Q: The target is a putative membrane protein from Dyadobacter: MKNVKLYFFAALLILAAFACDDDPTGTNVPAEMDEQFMLTAFDGGLFEVNAGQVASSKGTTSAIKDFGQQLLDDHTDINQELMKVSKDADLDLPTTLSNAKQQQLDTLSGLSGIAFDTTYIKMMVSTHEEIVNLYEIQATTGRNVDLKAFASDKLPKLRAHLETAKSMKDSIQ

The starting binder is a nanobody, numbered sequentially along its chain: QLQLVESGGGLVQAGGSMRLSCAASRNVFFALVGWHRQAPGKQRELVAKIRAESTSYADSVKGRFTISRDNTKNTVYLQMNSLKVEDTAVYYCAAPWNGVDDAYWGQGTQVTVSS

In silico complex, binder last:
Amino acid sequence: MKNVKLYFFAALLILAAFACDDDPTGTNVPAEMDEQFMLTAFDGGLFEVNAGQVASSKGTTSAIKDFGQQLLDDHTDINQELMKVSKDADLDLPTTLSNAKQQQLDTLSGLSGIAFDTTYIKMMVSTHEEIVNLYEIQATTGRNVDLKAFASDKLPKLRAHLETAKSMKDSIQ
Amino acid sequence: QLQLVESGGGLVQAGGSMRLSCAASRNVFFALVGWHRQAPGKQRELVAKIRAESTSYADSVKGRFTISRDNTKNTVYLQMNSLKVEDTAVYYCAAPWNGVDDAYWGQGTQVTVSS
Repeated sequence: MKNVKLYFFAALLILAAFACDDDPTGTNVPAEMDEQFMLTAFDGGLFEVNAGQVASSKGTTSAIKDFGQQLLDDHTDINQELMKVSKDADLDLPTTLSNAKQQQLDTLSGLSGIAFDTTYIKMMVSTHEEIVNLYEIQATTGRNVDLKAFASDKLPKLRAHLETAKSMKDSIQ
Repeated sequence: QLQLVESGGGLVQAGGSMRLSCAASRNVFFALVGWHRQAPGKQRELVAKIRAESTSYADSVKGRFTISRDNTKNTVYLQMNSLKVEDTAVYYCAAPWNGVDDAYWGQGTQVTVSS
């Protein structure tokens, strides 16, 4: 009877160690990584859409206007797909810009002429370096299979955006 | 370039209803789209705006007008209920509405509310 009780307690300790793997208390948060990707990527895409629309209007050359239009179209498509994936994952994505992104949009909206073009292209390089890095991390280290596939699928287009922005920056400078 | 086409205006009696449509040539779901109006001898004023599912309204139309969209048609609507004579104006669809002077504007649609 004593040996059976001790045996039972040892078996419970083994099950409790297995249950500790079922009770994640913050040392590994793979759901947090996937959620942060969706929130950050979606906010970035909202900015690219709205900034692209401003550039399609205020750009001083057809090259800037056409690039703005391309980013509006492409990031609209990317964000619509991401919104669908997020709803399947029970995450509601905010459809308003973050305060930081709204401030960047306000900065662009207050500019005109060459100052607009220069600021827009520098922003597009910076934001697309961030976006490409974000998507590369999700594609390689993300936990959700659908989000990994989504990020991998979008990377070629996002890299093409970045290369175009860098080329335009070199041309302005 | 973006093209916007307004339709649905006309003559309506006070207290009546009317729906305006703004068909966009591109998917503007995540851009800010606004309905504006200009009454005779007045400045153009924002009436309602939408981005994705987020909406807002001018105080003068709140509770009477509803902005909505059909994403499959790239179309934004303005449902106008309980119309008043002072709602008589040319109504314009504009996008983006980010406070820039160069927003794309439709040609407008006349709404006339008779007493």

A: All structures and outcomes here come from computation, not from experiment.

Q: What does Phe30Pro/Tyr104Asp do in the first round?

A: It scores far below the starting design. Phe30, in the binder's CDR1 loop, rests against target helix residues Phe42, Leu46, Thr76, Asn79, Gln80 and Met83, while Tyr104 in CDR3 grazes target Gln53 and Ser57. The variant has no reliable pose, plausibly because proline cannot cover that partly hydrophobic patch, though either mutation could be responsible.

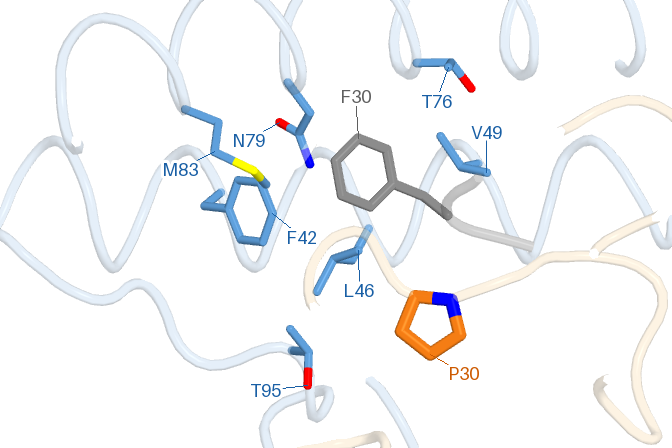
Phe30Pro near target Phe42, Leu46 and Met83, with the old side chain gray, the new one orange and target residues blue. These views use one predicted model apiece and draw its polar contacts as dashes; the text counts only contacts that most of the models share.

Q: What about Asn98Leu/Asp102Glu, both in CDR3?

A: The modelled interface improves, making this the running best. Asn98 lightly touches target Asn50 and Leu105, whereas Leu98 brushes target Ser57. Binder position 102 has no lasting contact before or after. Such faint contacts do not explain the gain, but both mutations carry forward.

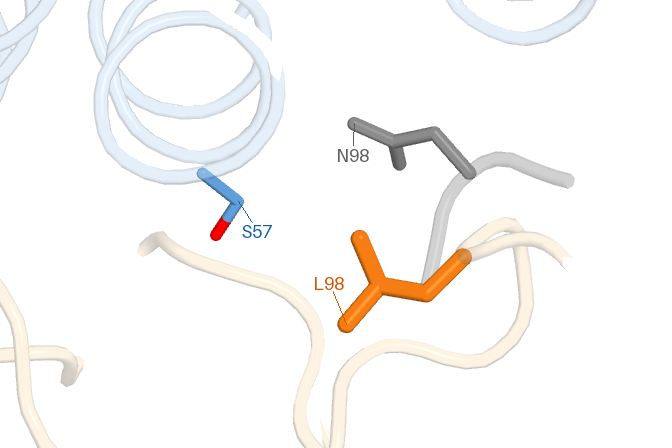
Asn98Leu beside target Ser57, with the old binder superimposed on the new pose.

Q: How does Phe30Ser/Trp97Gln fare on that background?

A: Computed binding goes down sharply. Phe30 covers its patch, now including target Val49, and Trp97 in CDR3 lies against target Gln53, Val54 and Ser109. Smaller polar side chains probably bury much less surface than these rings, and no dependable pose emerges.

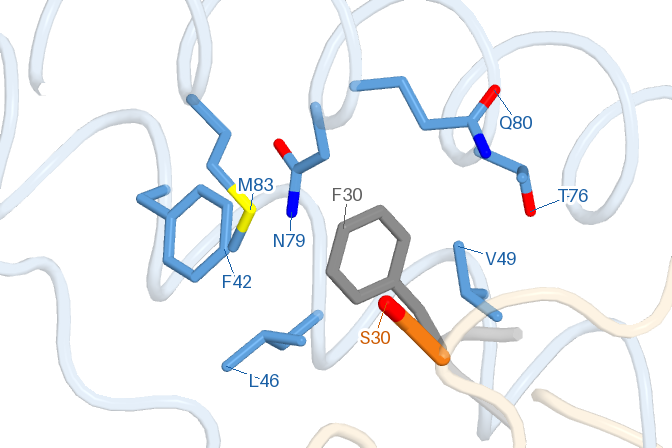
Phe30Ser overlaid on the earlier pose, among target Phe42, Leu46, Val49 and Met83.

Q: And Arg26Asn/Ala95Gln?

A: That scores far below the running best. Arg26 in CDR1 forms a salt bridge with target Asp73 and leans on Gln69 and Leu72; Ala95 in CDR3 just reaches target Gln53. Asparagine lacks arginine's charge and length, and glutamine may crowd the loop, but the variant cannot be placed well enough to tell.

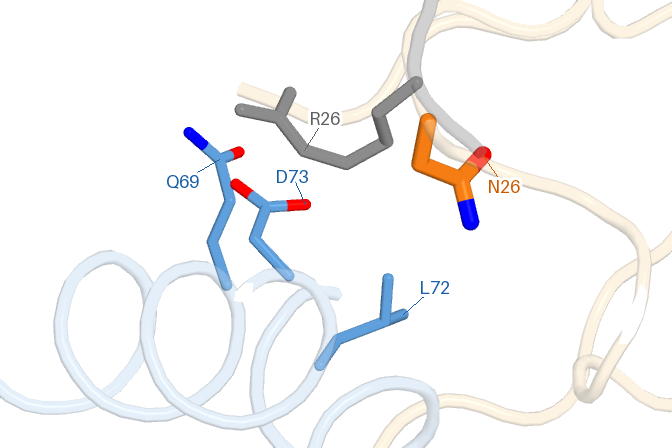
Arg26Asn overlaid on the earlier pose, beside target Gln69, Leu72 and Asp73.

Q: What happens with Asn27Tyr/Phe30Leu in CDR1?

A: The modelled interface deteriorates badly, leaving no credible pose. Asn27 sits against target Thr76 and hydrogen-bonds to Gln80, an arrangement tyrosine may be too large to keep. Leucine preserves the hydrophobic character of Phe30 but not its flat ring, so shape may matter too.

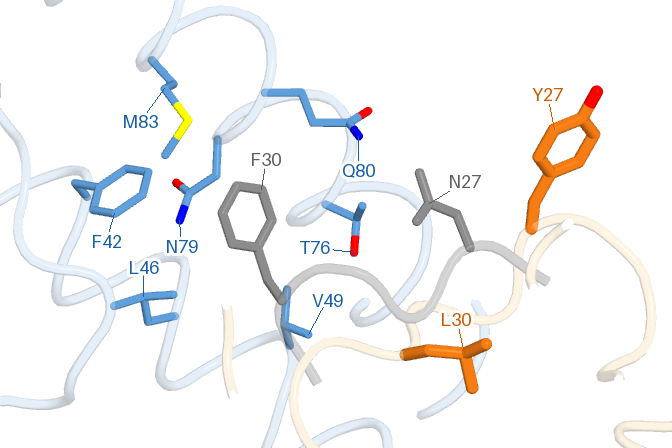
Asn27Tyr/Phe30Leu overlaid on the earlier pose, near target Phe42, Leu46, Thr76 and Gln80.

Q: How does Arg26Leu/Leu98Ile compare?

A: Computed binding goes down. The nanobody adopts a different pose, where Leu26 only skims target Asn50 and its position's salt bridge to target Asp73 is gone. Binder residue 98 trades a faint touch on target Ser57 for packing against Thr96, Leu97, Ser98 and Asn99. More contact at one position need not improve the whole interface.

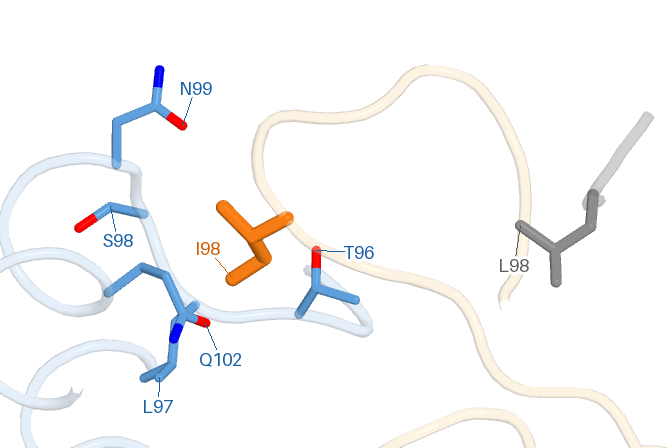
Leu98Ile near target Thr96, Leu97, Ser98 and Asn99, with the old binder superimposed on the new pose.

Q: What comes of Phe29Gly/Phe30Thr?

A: It scores far below the running best. Phe29 only grazes target Gln80, so losing the extensive packing of Phe30 seems the likelier cause, although glycine could also loosen CDR1. The variant's placement is too uncertain to assign new contacts.

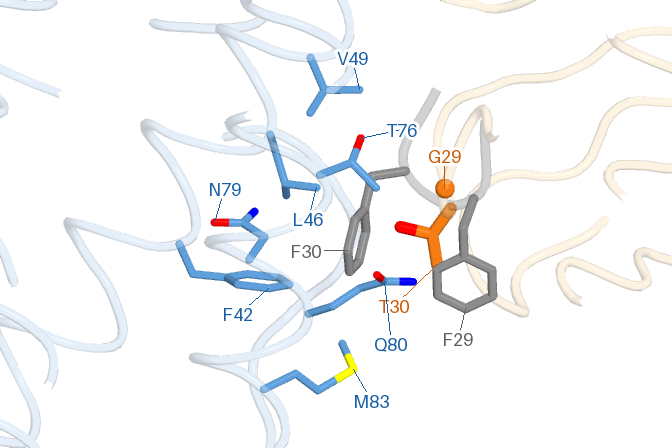
Phe29Gly/Phe30Thr overlaid on the earlier pose, near target Phe42, Leu46, Gln80 and Met83.

Q: And the round with Asn27Ser/Tyr104Lys?

A: Computed binding goes down steeply, with no trustworthy pose. Serine may be too short to keep the hydrogen bond from Asn27 to target Gln80. In the running best, Tyr104 lies against target Ser57 and Lys58, so lysine there could bring two positive charges together.

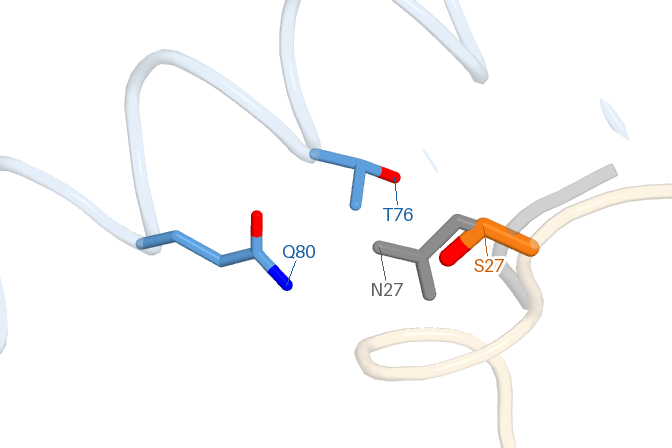
Asn27Ser beside target Thr76 and Gln80.

Q: What does Arg26Tyr/Phe30His do?

A: The modelled interface deteriorates severely. Tyrosine cannot reproduce the salt bridge from Arg26 to target Asp73. Histidine keeps a ring at binder position 30, but a smaller, more polar one that probably suits target Phe42 and Leu46 less well. No clear pose is predicted.

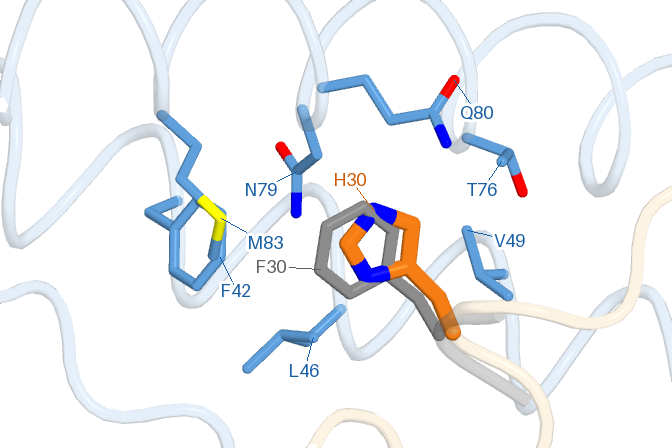
Phe30His overlaid on the earlier pose, among target Phe42, Leu46, Thr76 and Met83.

Q: How about Arg51Trp/Trp97Ser?

A: This pair scores far below the running best and has no settled pose. Arg51 in CDR2 hydrogen-bonds to target Asn50, which a rigid tryptophan may be unable to do. Serine also removes the broad surface that Trp97 presents to target Gln53, Val54 and Ser109.

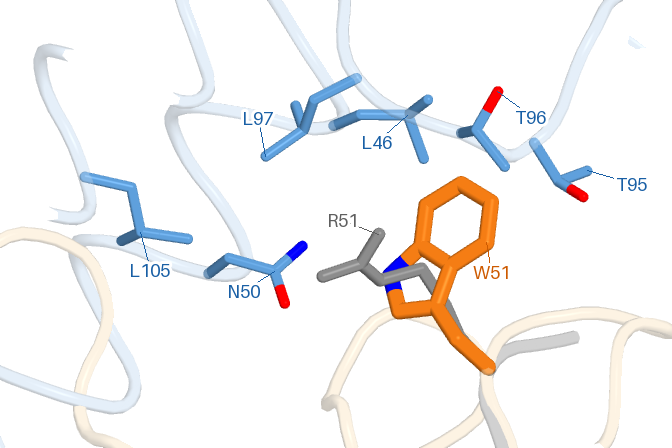
Arg51Trp overlaid on the earlier pose, near target Asn50, Thr95 and Leu97.

Q: Where does Asn27His/Tyr104Glu land?

A: Far below the running best. Histidine may not match the fit of Asn27 against target Thr76 and Gln80. Glutamate could in principle pair with target Lys58, yet no reliable pose appears. Variants with either charge at binder position 104 fare poorly, hinting that the ring matters, though no round isolates it.

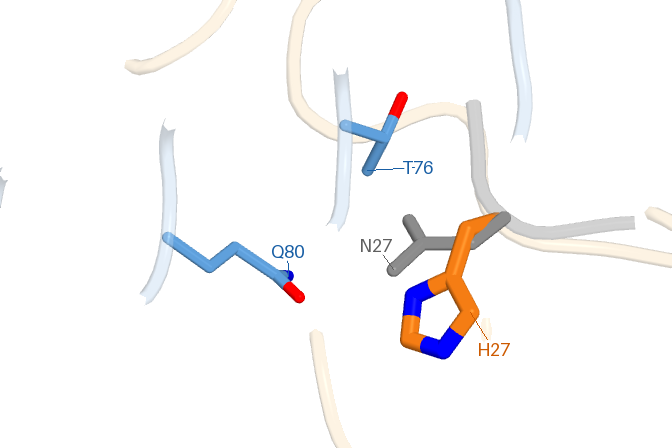
Asn27His beside target Thr76 and Gln80.

Q: What is the effect of Phe30Ser/Ala52Leu?

A: Computed binding goes down a long way. Serine again removes the ring from the patch around target Phe42. Ala52 in CDR2 sits against target Thr95, where leucine may not fit, but without a dependable pose that remains a guess.

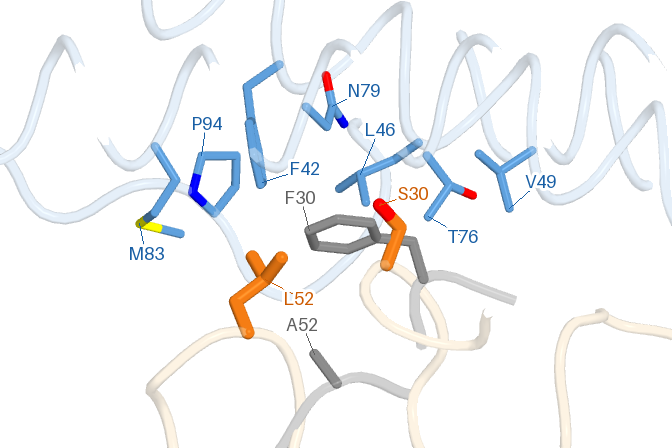
Phe30Ser/Ala52Leu near target Phe42, Leu46, Met83 and Pro94.

Q: And Asn27Lys/Ala52Gln?

A: The modelled interface deteriorates greatly, and the nanobody cannot be placed with confidence. Both mutations lengthen compact residues that already touch the target, Asn27 at Thr76 and Gln80, and Ala52 at Thr95. Crowding or a lost hydrogen bond could account for it.

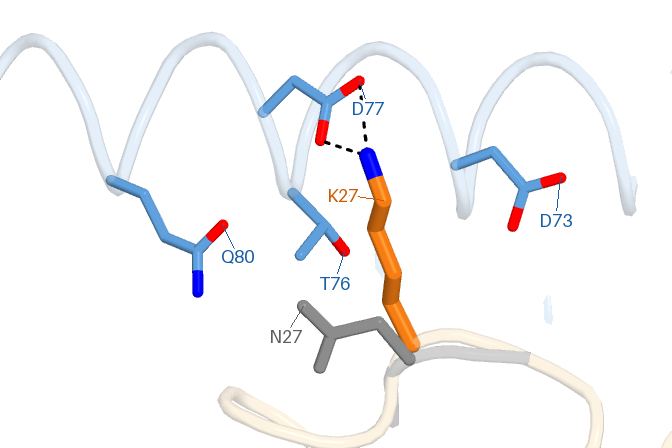
Asn27Lys near target Asp73, Thr76, Asp77 and Gln80.

Q: What happens with Glu53Asp/Pro96Lys?

A: Computed binding goes up, and both mutations join the running best. Glu53 in CDR2 has no steady contact, but the shorter Asp53 forms a salt bridge with target Lys87. Neither proline nor lysine at CDR3 position 96 holds a contact, though the swap may reshape the loop.

The pose shifts as well. Binder Leu98 now rests on target Asn50 and makes a backbone hydrogen bond to it, Gly99 makes one to target Ser109, and Phe30 leaves target Met83. Neither mutation can take the credit alone.

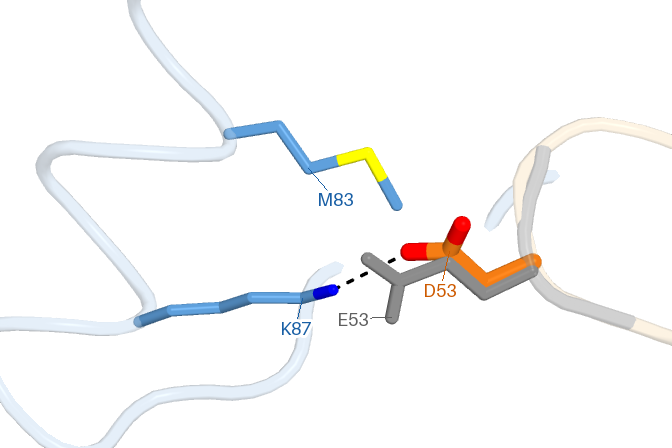
Glu53Asp near target Met83 and Lys87, with the old binder superimposed on the new pose.

Q: From there, how does Phe29Ser/Gly99Leu do?

A: It scores far below the running best, with no credible pose. Phe29 now lies against target Gln80 and Met83, packing that serine would largely forfeit. Gly99 may need glycine's flexibility or small size to bring its backbone to target Ser109.

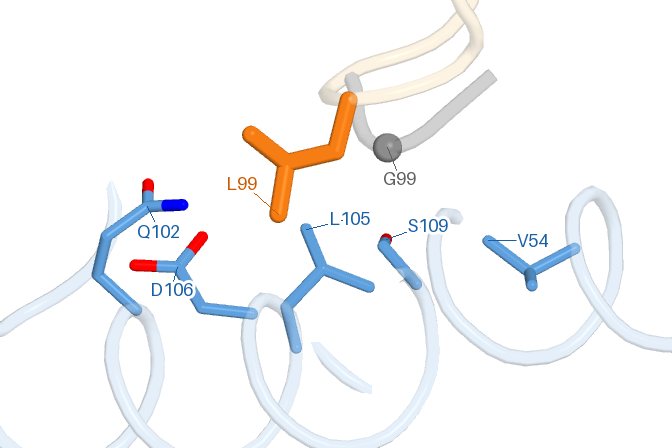
Gly99Leu overlaid on the earlier pose, near target Val54, Leu105 and Ser109.

Q: What about Phe30Tyr/Tyr104Asn?

A: The modelled interface deteriorates sharply. Tyrosine adds only a hydroxyl to Phe30, but the patch around target Phe42 and Leu46 may lack room for it. Tyr104 now hydrogen-bonds to target Gln53, which asparagine may not reach. The pose is too uncertain to separate these explanations.

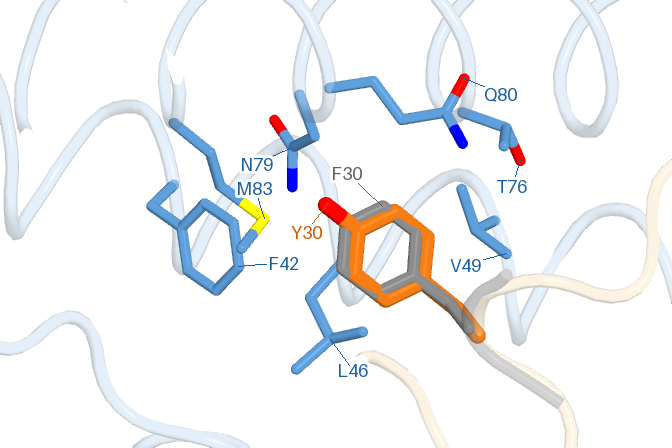
Phe30Tyr among target Phe42, Leu46, Thr76 and Asn79.

Q: And Trp97Phe/Leu98Asn?

A: Computed binding stays about level, so the running best is unchanged. Phe97 meets target Gln53 and Leu72 just as Trp97 does. Asn98 keeps the packing and backbone hydrogen bond with target Asn50, exchanges target Leu97 for Leu105, and adds a hydrogen bond to target Gln102. Elsewhere, Arg26 regains its salt bridge to target Asp73 and Tyr104 settles against target Gln53, while Arg51 loses its hydrogen bond to the backbone of target Thr95. Gains and losses appear to cancel.

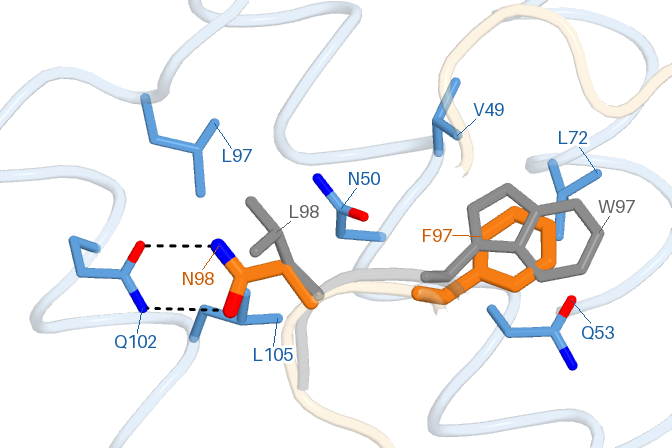
Trp97Phe/Leu98Asn near target Asn50, Gln53, Leu72, Gln102 and Leu105.

Q: Which design is best overall?

A: The one carrying Glu53Asp/Pro96Lys/Asn98Leu/Asp102Glu. It scores far above the start, and its interface is predicted with moderate confidence.

Its sequence is: QLQLVESGGGLVQAGGSMRLSCAASRNVFFALVGWHRQAPGKQRELVAKIRADSTSYADSVKGRFTISRDNTKNTVYLQMNSLKVEDTAVYYCAAKWLGVDEAYWGQGTQVTVSS

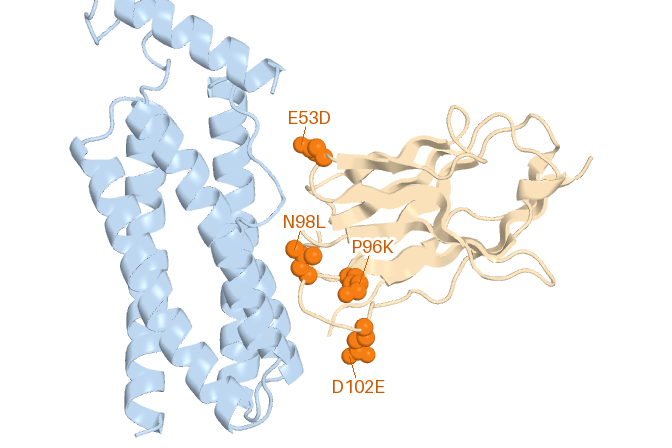
The whole final complex, with the target pale blue, the binder pale orange and side chains that differ from the start as orange spheres.

Q: What does this target want from a binder?

A: In CDR1, the predictions favor phenylalanine at position 30, against target Phe42, Leu46, Thr76, Asn79 and Gln80, with Phe29 alongside on target Gln80 and Met83. They also favor a compact amide at 27, hydrogen-bonding to target Asp77 and Gln80, and a long arginine at 26, reaching target Gln53 and Gln69 or, in some models, Asp73.

In CDR2, they favor Arg51 bonding to the backbone of target Thr95, a small residue at 52, and aspartate at 53 facing target Lys87. In CDR3, they favor an aromatic ring at 97 against target Gln53 and Leu72, backbone hydrogen bonds from 98 and Gly99 to target Asn50 and Ser109, Val100 against target Gln53 and Val54, and Tyr104 bonding to target Gln53. Position 98 can accommodate leucine or, alongside Phe97, asparagine.

The predictions disfavor replacing binder Phe30, even conservatively, changing Arg26 or Asn27, removing the rings at 29, 97 or 104, and enlarging Ala52, Ala95 or Gly99. Since every round pairs two mutations, each preference at a single position remains an inference.